# Designing a nanobody against an archaeal HNH endonuclease

Our target was an HNH endonuclease from Archaea, possibly a single domain of it: MSISLKQLEKAIKKSYCRESCHYKFLWDDKSLPDSAGHCRVVSLIVNDYFGGDILYSNVKGNPKWDHYWNRLDNGKEVDFTMDQFPKNVKFVKFKIISRKDVLSSKRTQKGYRILKKRLFKIL

Our starting nanobody, numbered sequentially along the chain, was: QVQLQESGGGLVQAGGSLRLSCKASGIIIEEYEMTWYRQAPGKERELVALIAESYPDYTVDSVKGRFTISRDNVQNTVYLEMNNLKPEDTAVYYCNALNEKTGDDYWGQGTQVTVSS

Folding the sequences together gives this model.
Amino acid sequence: MSISLKQLEKAIKKSYCRESCHYKFLWDDKSLPDSAGHCRVVSLIVNDYFGGDILYSNVKGNPKWDHYWNRLDNGKEVDFTMDQFPKNVKFVKFKIISRKDVLSSKRTQKGYRILKKRLFKIL
Amino acid sequence: QVQLQESGGGLVQAGGSLRLSCKASGIIIEEYEMTWYRQAPGKERELVALIAESYPDYTVDSVKGRFTISRDNVQNTVYLEMNNLKPEDTAVYYCNALNEKTGDDYWGQGTQVTVSS
Repeated sequence: MSISLKQLEKAIKKSYCRESCHYKFLWDDKSLPDSAGHCRVVSLIVNDYFGGDILYSNVKGNPKWDHYWNRLDNGKEVDFTMDQFPKNVKFVKFKIISRKDVLSSKRTQKGYRILKKRLFKIL
Repeated sequence: QVQLQESGGGLVQAGGSLRLSCKASGIIIEEYEMTWYRQAPGKERELVALIAESYPDYTVDSVKGRFTISRDNVQNTVYLEMNNLKPEDTAVYYCNALNEKTGDDYWGQGTQVTVSS
């Protein structure tokens, strides 16, 4: 696939749905952007197209509130789901997490299949 | 035989308080994402609050600071403490129990909350 990061981001934004959201209640909160609950799945998709590392952290002071994003081989960090967080959010030191570990849960596998299928129809 | 039974609704003046309860039978609430939703006439059902092992206690912005979700695992009951109630809080309030791993998704029948001005 030969698409730009900007093209991928636009296509991902058109692909979100309730069924691809990791936490269905986040989709049901109308005050949140559609990206909320999608960080795991989006990190996998960015990794599909651009490789690199998947990064994992959680909100400082809140270990249940986790986040996934990407770092490309050139060191550029890519985070299409950052808009779900408050502007002043702070994270603990990130870890690199394997693709296999992100996909270890059936919930993530399901959301990933759904969003990929919808994305493929747009691209 | 899963049942979620809401109670504690009623008619209250603006500025008043109510405490909703959702007593569960046939499930262990710790294994579920427990949520409160509400639905006003002619509107879509909307999230109010969540309590779960897998996510921080959560309330939507429109009720933040006024509503508090909690649970009592011994009584297998979820609560919604509602303070400083406003007419726009008028709705049927529903308890939901979701286990994403199993696909279980249970709803109560709802309790009416009416806030008069």

Every structure and binding change here came from a model's prediction, not from measurement.

## CDR2 and the surface around the target's Phe25 and Lys64

The first trial, E53G in CDR2, was predicted to impair binding. The binder's Glu53 had a backbone hydrogen bond with the target's Lys64, and glycine kept it. Elsewhere, though, the binder's Pro56 and Leu98 came away from the target's Asn62 and Lys24, respectively. Glycine may have made the loop too flexible. The starting design remained the incumbent, our best so far.

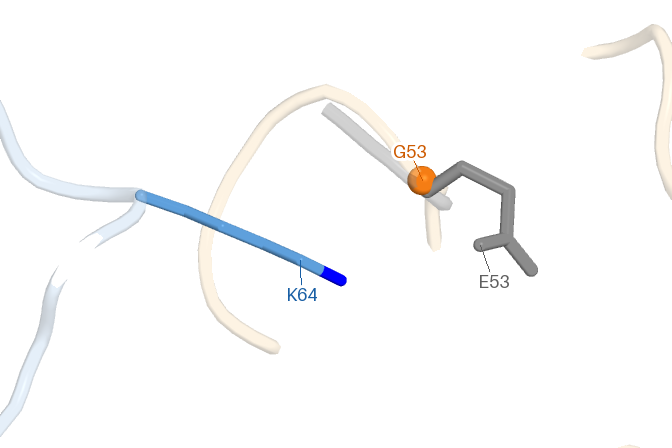
E53G is shown beside the target's Lys64, with the old side chain in gray, the new residue in orange and target residues in blue. Throughout, dashed lines are the polar contacts of just the one model drawn; the description keeps to bonds found in a majority of the models.

The second trial paired Y55E in CDR2 with E100Y in CDR3, and predicted binding was severely impaired. The binder's Tyr55 had nestled among the target's Tyr23, Phe25, Leu26 and Trp65, while its Glu100 had formed a salt bridge with the target's Lys24 and leaned on Arg107. The variant could not be placed reliably, and we could not divide the blame between the substitutions.

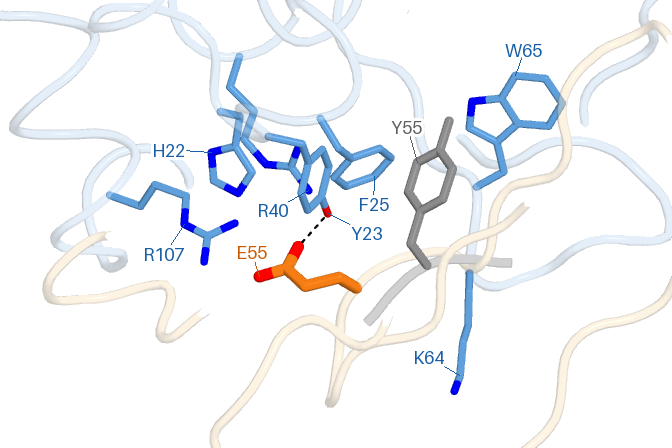
Y55E is shown with the target's His22, Tyr23, Phe25, Arg40, Lys64, Trp65 and Arg107.

Next came Y58D in CDR2, which was predicted to impair binding sharply. The binder's Tyr58 had rested against the target's Asp29 and hydrogen-bonded to it. With no trustworthy complex to inspect, we could only infer the problem: an aromatic ring was gone, and a negative charge had arrived near another.

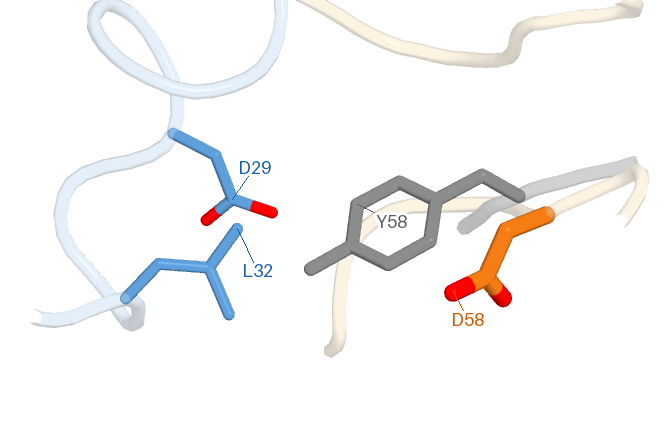
Y58D is shown with the target's Asp29 and Leu32.

A52D and P56L, made together in CDR2, also greatly impaired predicted binding. The binder's Ala52 had only grazed the target's Lys64, whereas Pro56 had lain against Asn62, Lys64 and Trp65 of the target. The new charge or the loss of proline's rigidity could have disturbed the loop, but the variant's placement was too uncertain to tell.

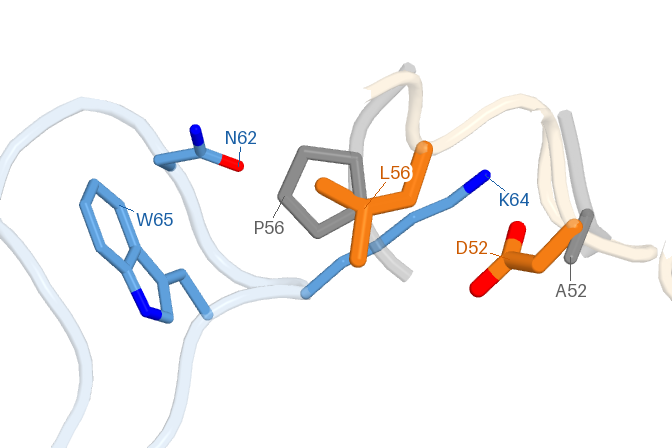
A52D and P56L are overlaid on the incumbent's pose, with the target's Asn62, Lys64 and Trp65.

With Y55A alone, the prediction was again a large impairment of binding. Alanine removed the ring that had touched the target's Tyr23, Phe25, Leu26 and Trp65, and no convincing complex emerged. This time the substitution was isolated, so we could reasonably read the binder's Tyr55 as an anchor in that largely aromatic patch.

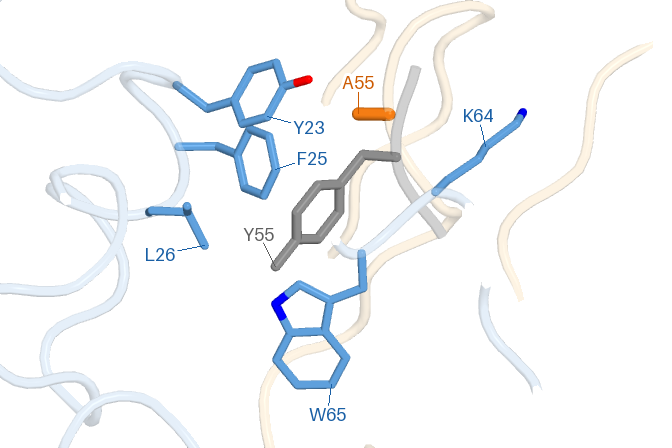
Y55A is shown among the target's Tyr23, Phe25, Leu26, Lys64 and Trp65.

The sixth trial, L50I in CDR2, was predicted to improve binding. Both leucine and isoleucine sat against the target's Phe25, so the visible gains lay elsewhere. The binder's Glu33 now reached that same ring, its Ala52 made a backbone hydrogen bond with the target's Lys64, and its Tyr58 met the target's Leu26. Branching closer to the backbone perhaps let these neighbours settle more snugly. This variant became the incumbent.

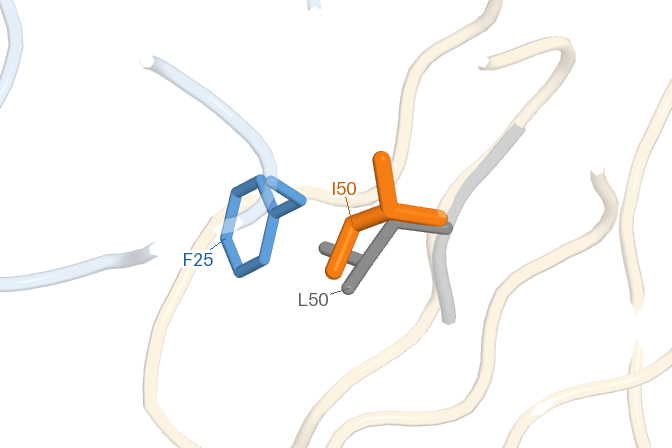
L50I is shown against the target's Phe25.

On that background, A52P improved predicted binding further. Proline kept the backbone bond with the target's Lys64 and added packing against Tyr23 and Phe25. The nanobody also shifted: its Ser54 gained hydrogen bonds to the target's Arg40 and Asp66, and its Tyr55 paired backbone to backbone with Lys64. In exchange, the binder's Glu33 left Phe25, and its framework Tyr37 left the target's Asp28. A compact, rigid ring apparently suited this aromatic surface, and the incumbent now carried L50I and A52P.

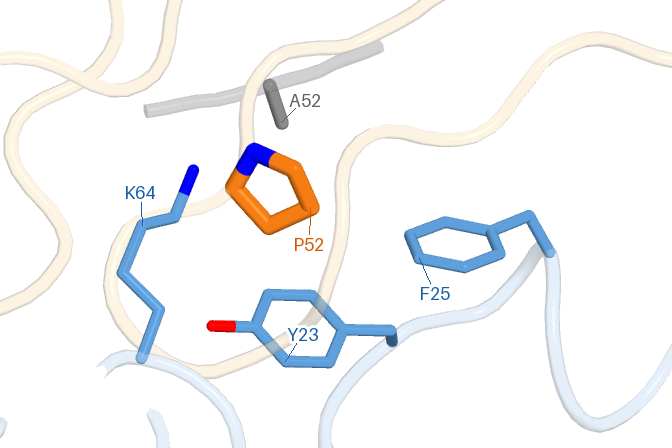
A52P is shown with the target's Tyr23, Phe25 and Lys64.

## CDR3 and CDR1 beside the target's Arg107

L98F in CDR3 left predicted binding essentially unchanged. Leucine had by now only brushed the target's Arg107, and phenylalanine packed against it. But alongside small gains elsewhere, the binder's Glu100 and Lys101 lost backbone hydrogen bonds with the target's Ser105 to Arg107 stretch. The gains and losses may have cancelled, and the incumbent stayed.

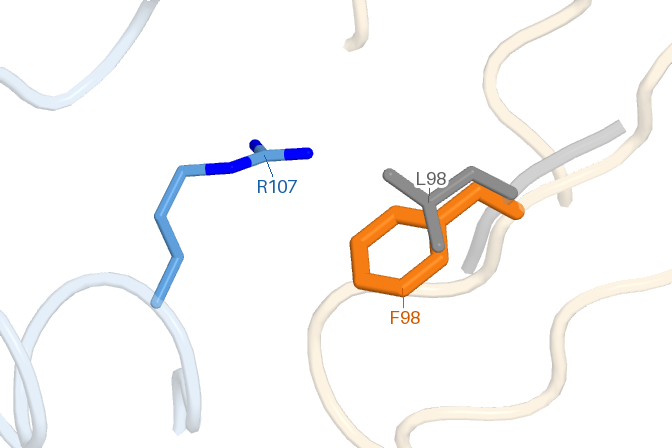
L98F is shown beside the target's Arg107.

In CDR1, E33W was predicted to impair binding heavily. Tryptophan lay against the target's Tyr23 and Arg107, but gave up glutamate's salt bridge to that arginine. The binder's Pro52, Ser54 and Glu100 also lost contacts with the target's Tyr23, Asp66 and Ser105, respectively. The likely lesson was that bulk could not replace a matched charge here.

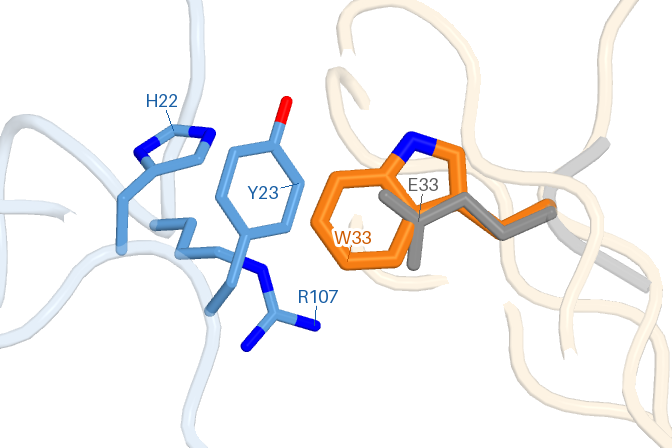
E33W is shown with the target's His22, Tyr23 and Arg107.

## The CDR2 flank near the target's Asp29 and Lys64

The tenth trial, Y58F, made no appreciable difference to predicted binding. Removing the hydroxyl cost the hydrogen bond to the target's Asp29, while the ring still rested on Phe25. That bond therefore looked dispensable, though the incumbent kept its tyrosine.

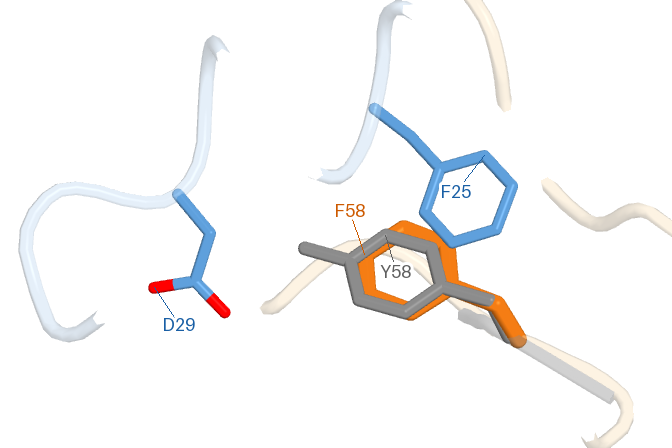
Y58F is shown with the target's Phe25 and Asp29.

Y58W was likewise predicted to be neutral and was not kept. Tryptophan also held on to the target's Phe25 without bonding to Asp29, although the binder's framework Leu47 slipped off Phe25. Taken with the earlier aspartate, these results suggested that position 58 needed an aromatic ring, but not a particular one.

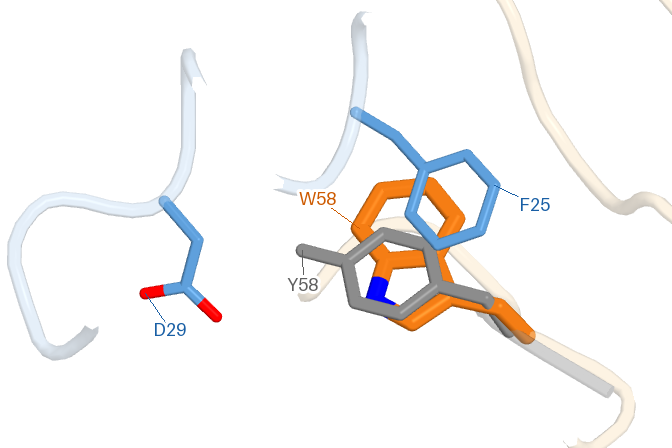
Y58W is shown with the target's Phe25 and Asp29.

After D57T, predicted binding was about the same, and the incumbent stood. The binder's Asp57 had formed a salt bridge with the target's Lys64. Threonine made no lasting contact, and the binder's Arg71 ended up near that lysine, positive beside positive. We might have expected a penalty, and the contacts did not explain its absence.

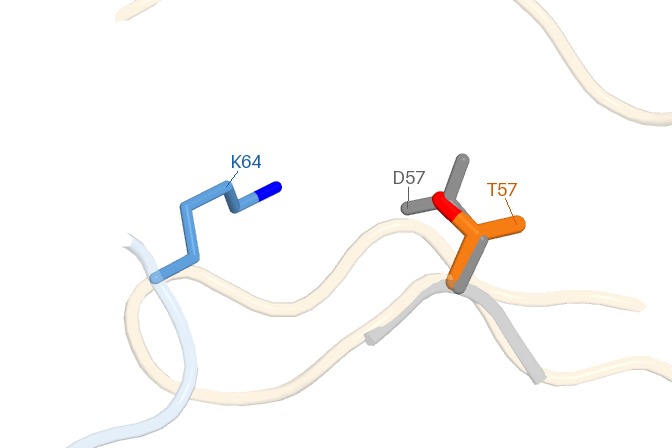
D57T is shown beside the target's Lys64.

## The loops around the target's Tyr23 and Arg107

L98E and N99S arrived together in CDR3 and were predicted to improve binding. Where leucine had hardly reached the target's Arg107, glutamate formed a salt bridge. Neither asparagine nor serine at 99 touched the target consistently. The binder's Glu100 gained packing against the target's His22 and Tyr23 and a hydrogen bond to Tyr23, while its Ser54 and Thr102 lost hydrogen bonds to the target's Arg40 and Lys106, respectively. The new charge pair was the tempting explanation, but serine could also have reshaped the loop. Both substitutions entered the incumbent.

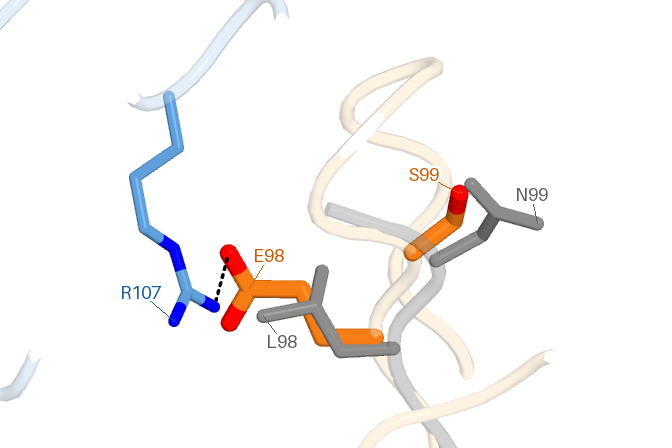
L98E and N99S are shown with the target's Arg107.

Back in CDR2, E53W neither improved nor impaired predicted binding appreciably, and was set aside. Glutamate had only skimmed the target's Tyr23 and Lys64, and tryptophan made a backbone hydrogen bond with Tyr23. The binder's Glu33 and Ser54 gained hydrogen bonds, but its Glu100 lost contacts with the target's His22 and Tyr23. Given the glycine result, having a side chain at 53 seemed to matter more than its identity.

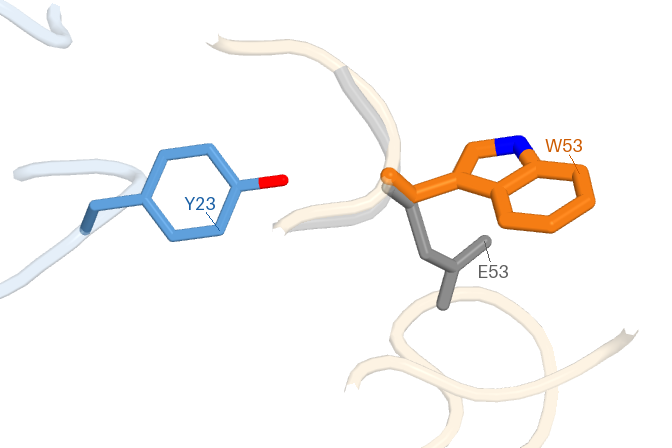
E53W is shown beside the target's Tyr23.

With E100D in CDR3, predicted binding held level. The shorter acid kept the salt bridge to the target's Arg107 and hydrogen-bonded along Ser105 to Arg107, but no longer reached His22 or Tyr23. The binder's Glu33 and Glu53 picked up hydrogen bonds with Tyr23, perhaps in compensation, while its Lys101 lost a backbone bond with the target's Lys106. The incumbent retained glutamate.

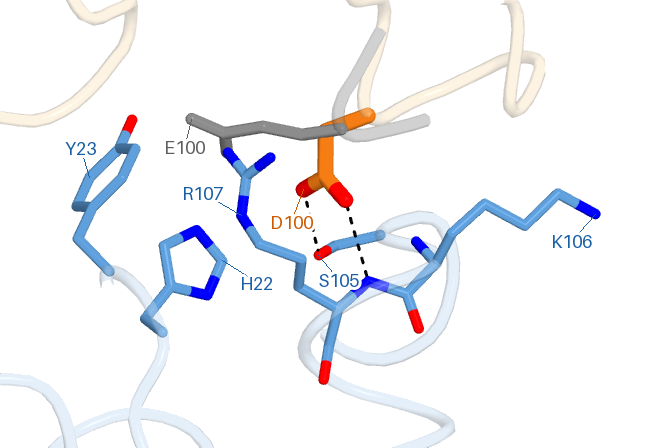
E100D is shown with the target's His22, Tyr23, Ser105, Lys106 and Arg107.

Combining P52F with Y58F in CDR2 was predicted to impair binding drastically. The binder's Pro52 had fitted against the target's Tyr23 and Phe25, and its Tyr58 against Phe25, but the variant found no dependable placement. Because Y58F alone had been tolerated in an earlier incumbent, suspicion fell on Phe52, which was probably too large and lacked proline's backbone constraint.

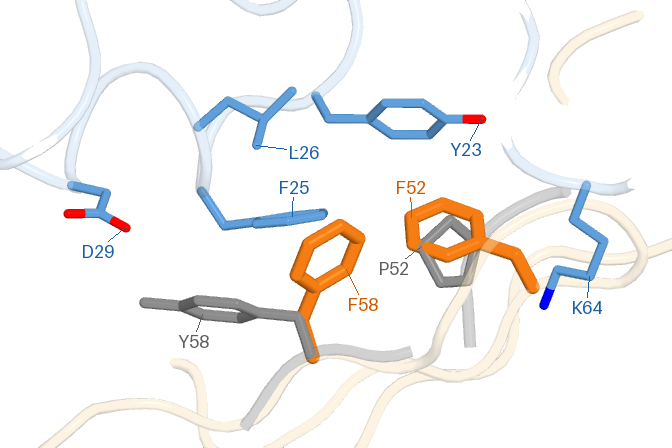
P52F and Y58F are overlaid on the incumbent's pose, with the target's Tyr23, Phe25, Leu26, Asp29 and Lys64.

## The interface as a whole

The best design came from the thirteenth trial and carried L50I, A52P, L98E and N99S. Its interface was modelled with confidence, and its predicted binding was greatly improved over the start.

Its sequence was: QVQLQESGGGLVQAGGSLRLSCKASGIIIEEYEMTWYRQAPGKERELVAIIPESYPDYTVDSVKGRFTISRDNVQNTVYLEMNNLKPEDTAVYYCNAESEKTGDDYWGQGTQVTVSS

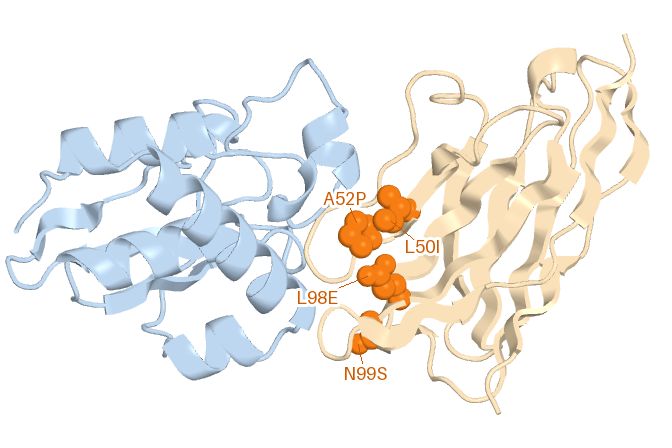
The final complex is shown with the target in pale blue, the binder in pale orange and side chains that differ from the start as orange spheres.

So what did this target want from a binder? Around its Tyr23, Phe25, Leu26 and Trp65, the predictions favored a closely fitted, largely nonpolar CDR2. That meant tyrosine at 55, isoleucine at 50, a compact proline at 52 and an aromatic ring at 58, supported by the binder's Leu47 and Pro56 and by backbone hydrogen bonds with the target's Lys64.

Around the target's Arg107, they favored acids. The binder's Glu33, Glu98 and Glu100 all formed salt bridges to it, although Glu98 was introduced only alongside Ser99, and aspartate served about as well at 100. The salt bridge from the binder's Asp57 appeared optional.

The predictions argued against removing the ring at 55, placing aspartate at 58 or glycine at 53, trading the acid at 33 for tryptophan and, less certainly, crowding position 52. Larger aromatic side chains at 53, 58 and 98 brought no predicted gain. What the predictions favored was a snug fit on the aromatic patch and negative charge around the arginine.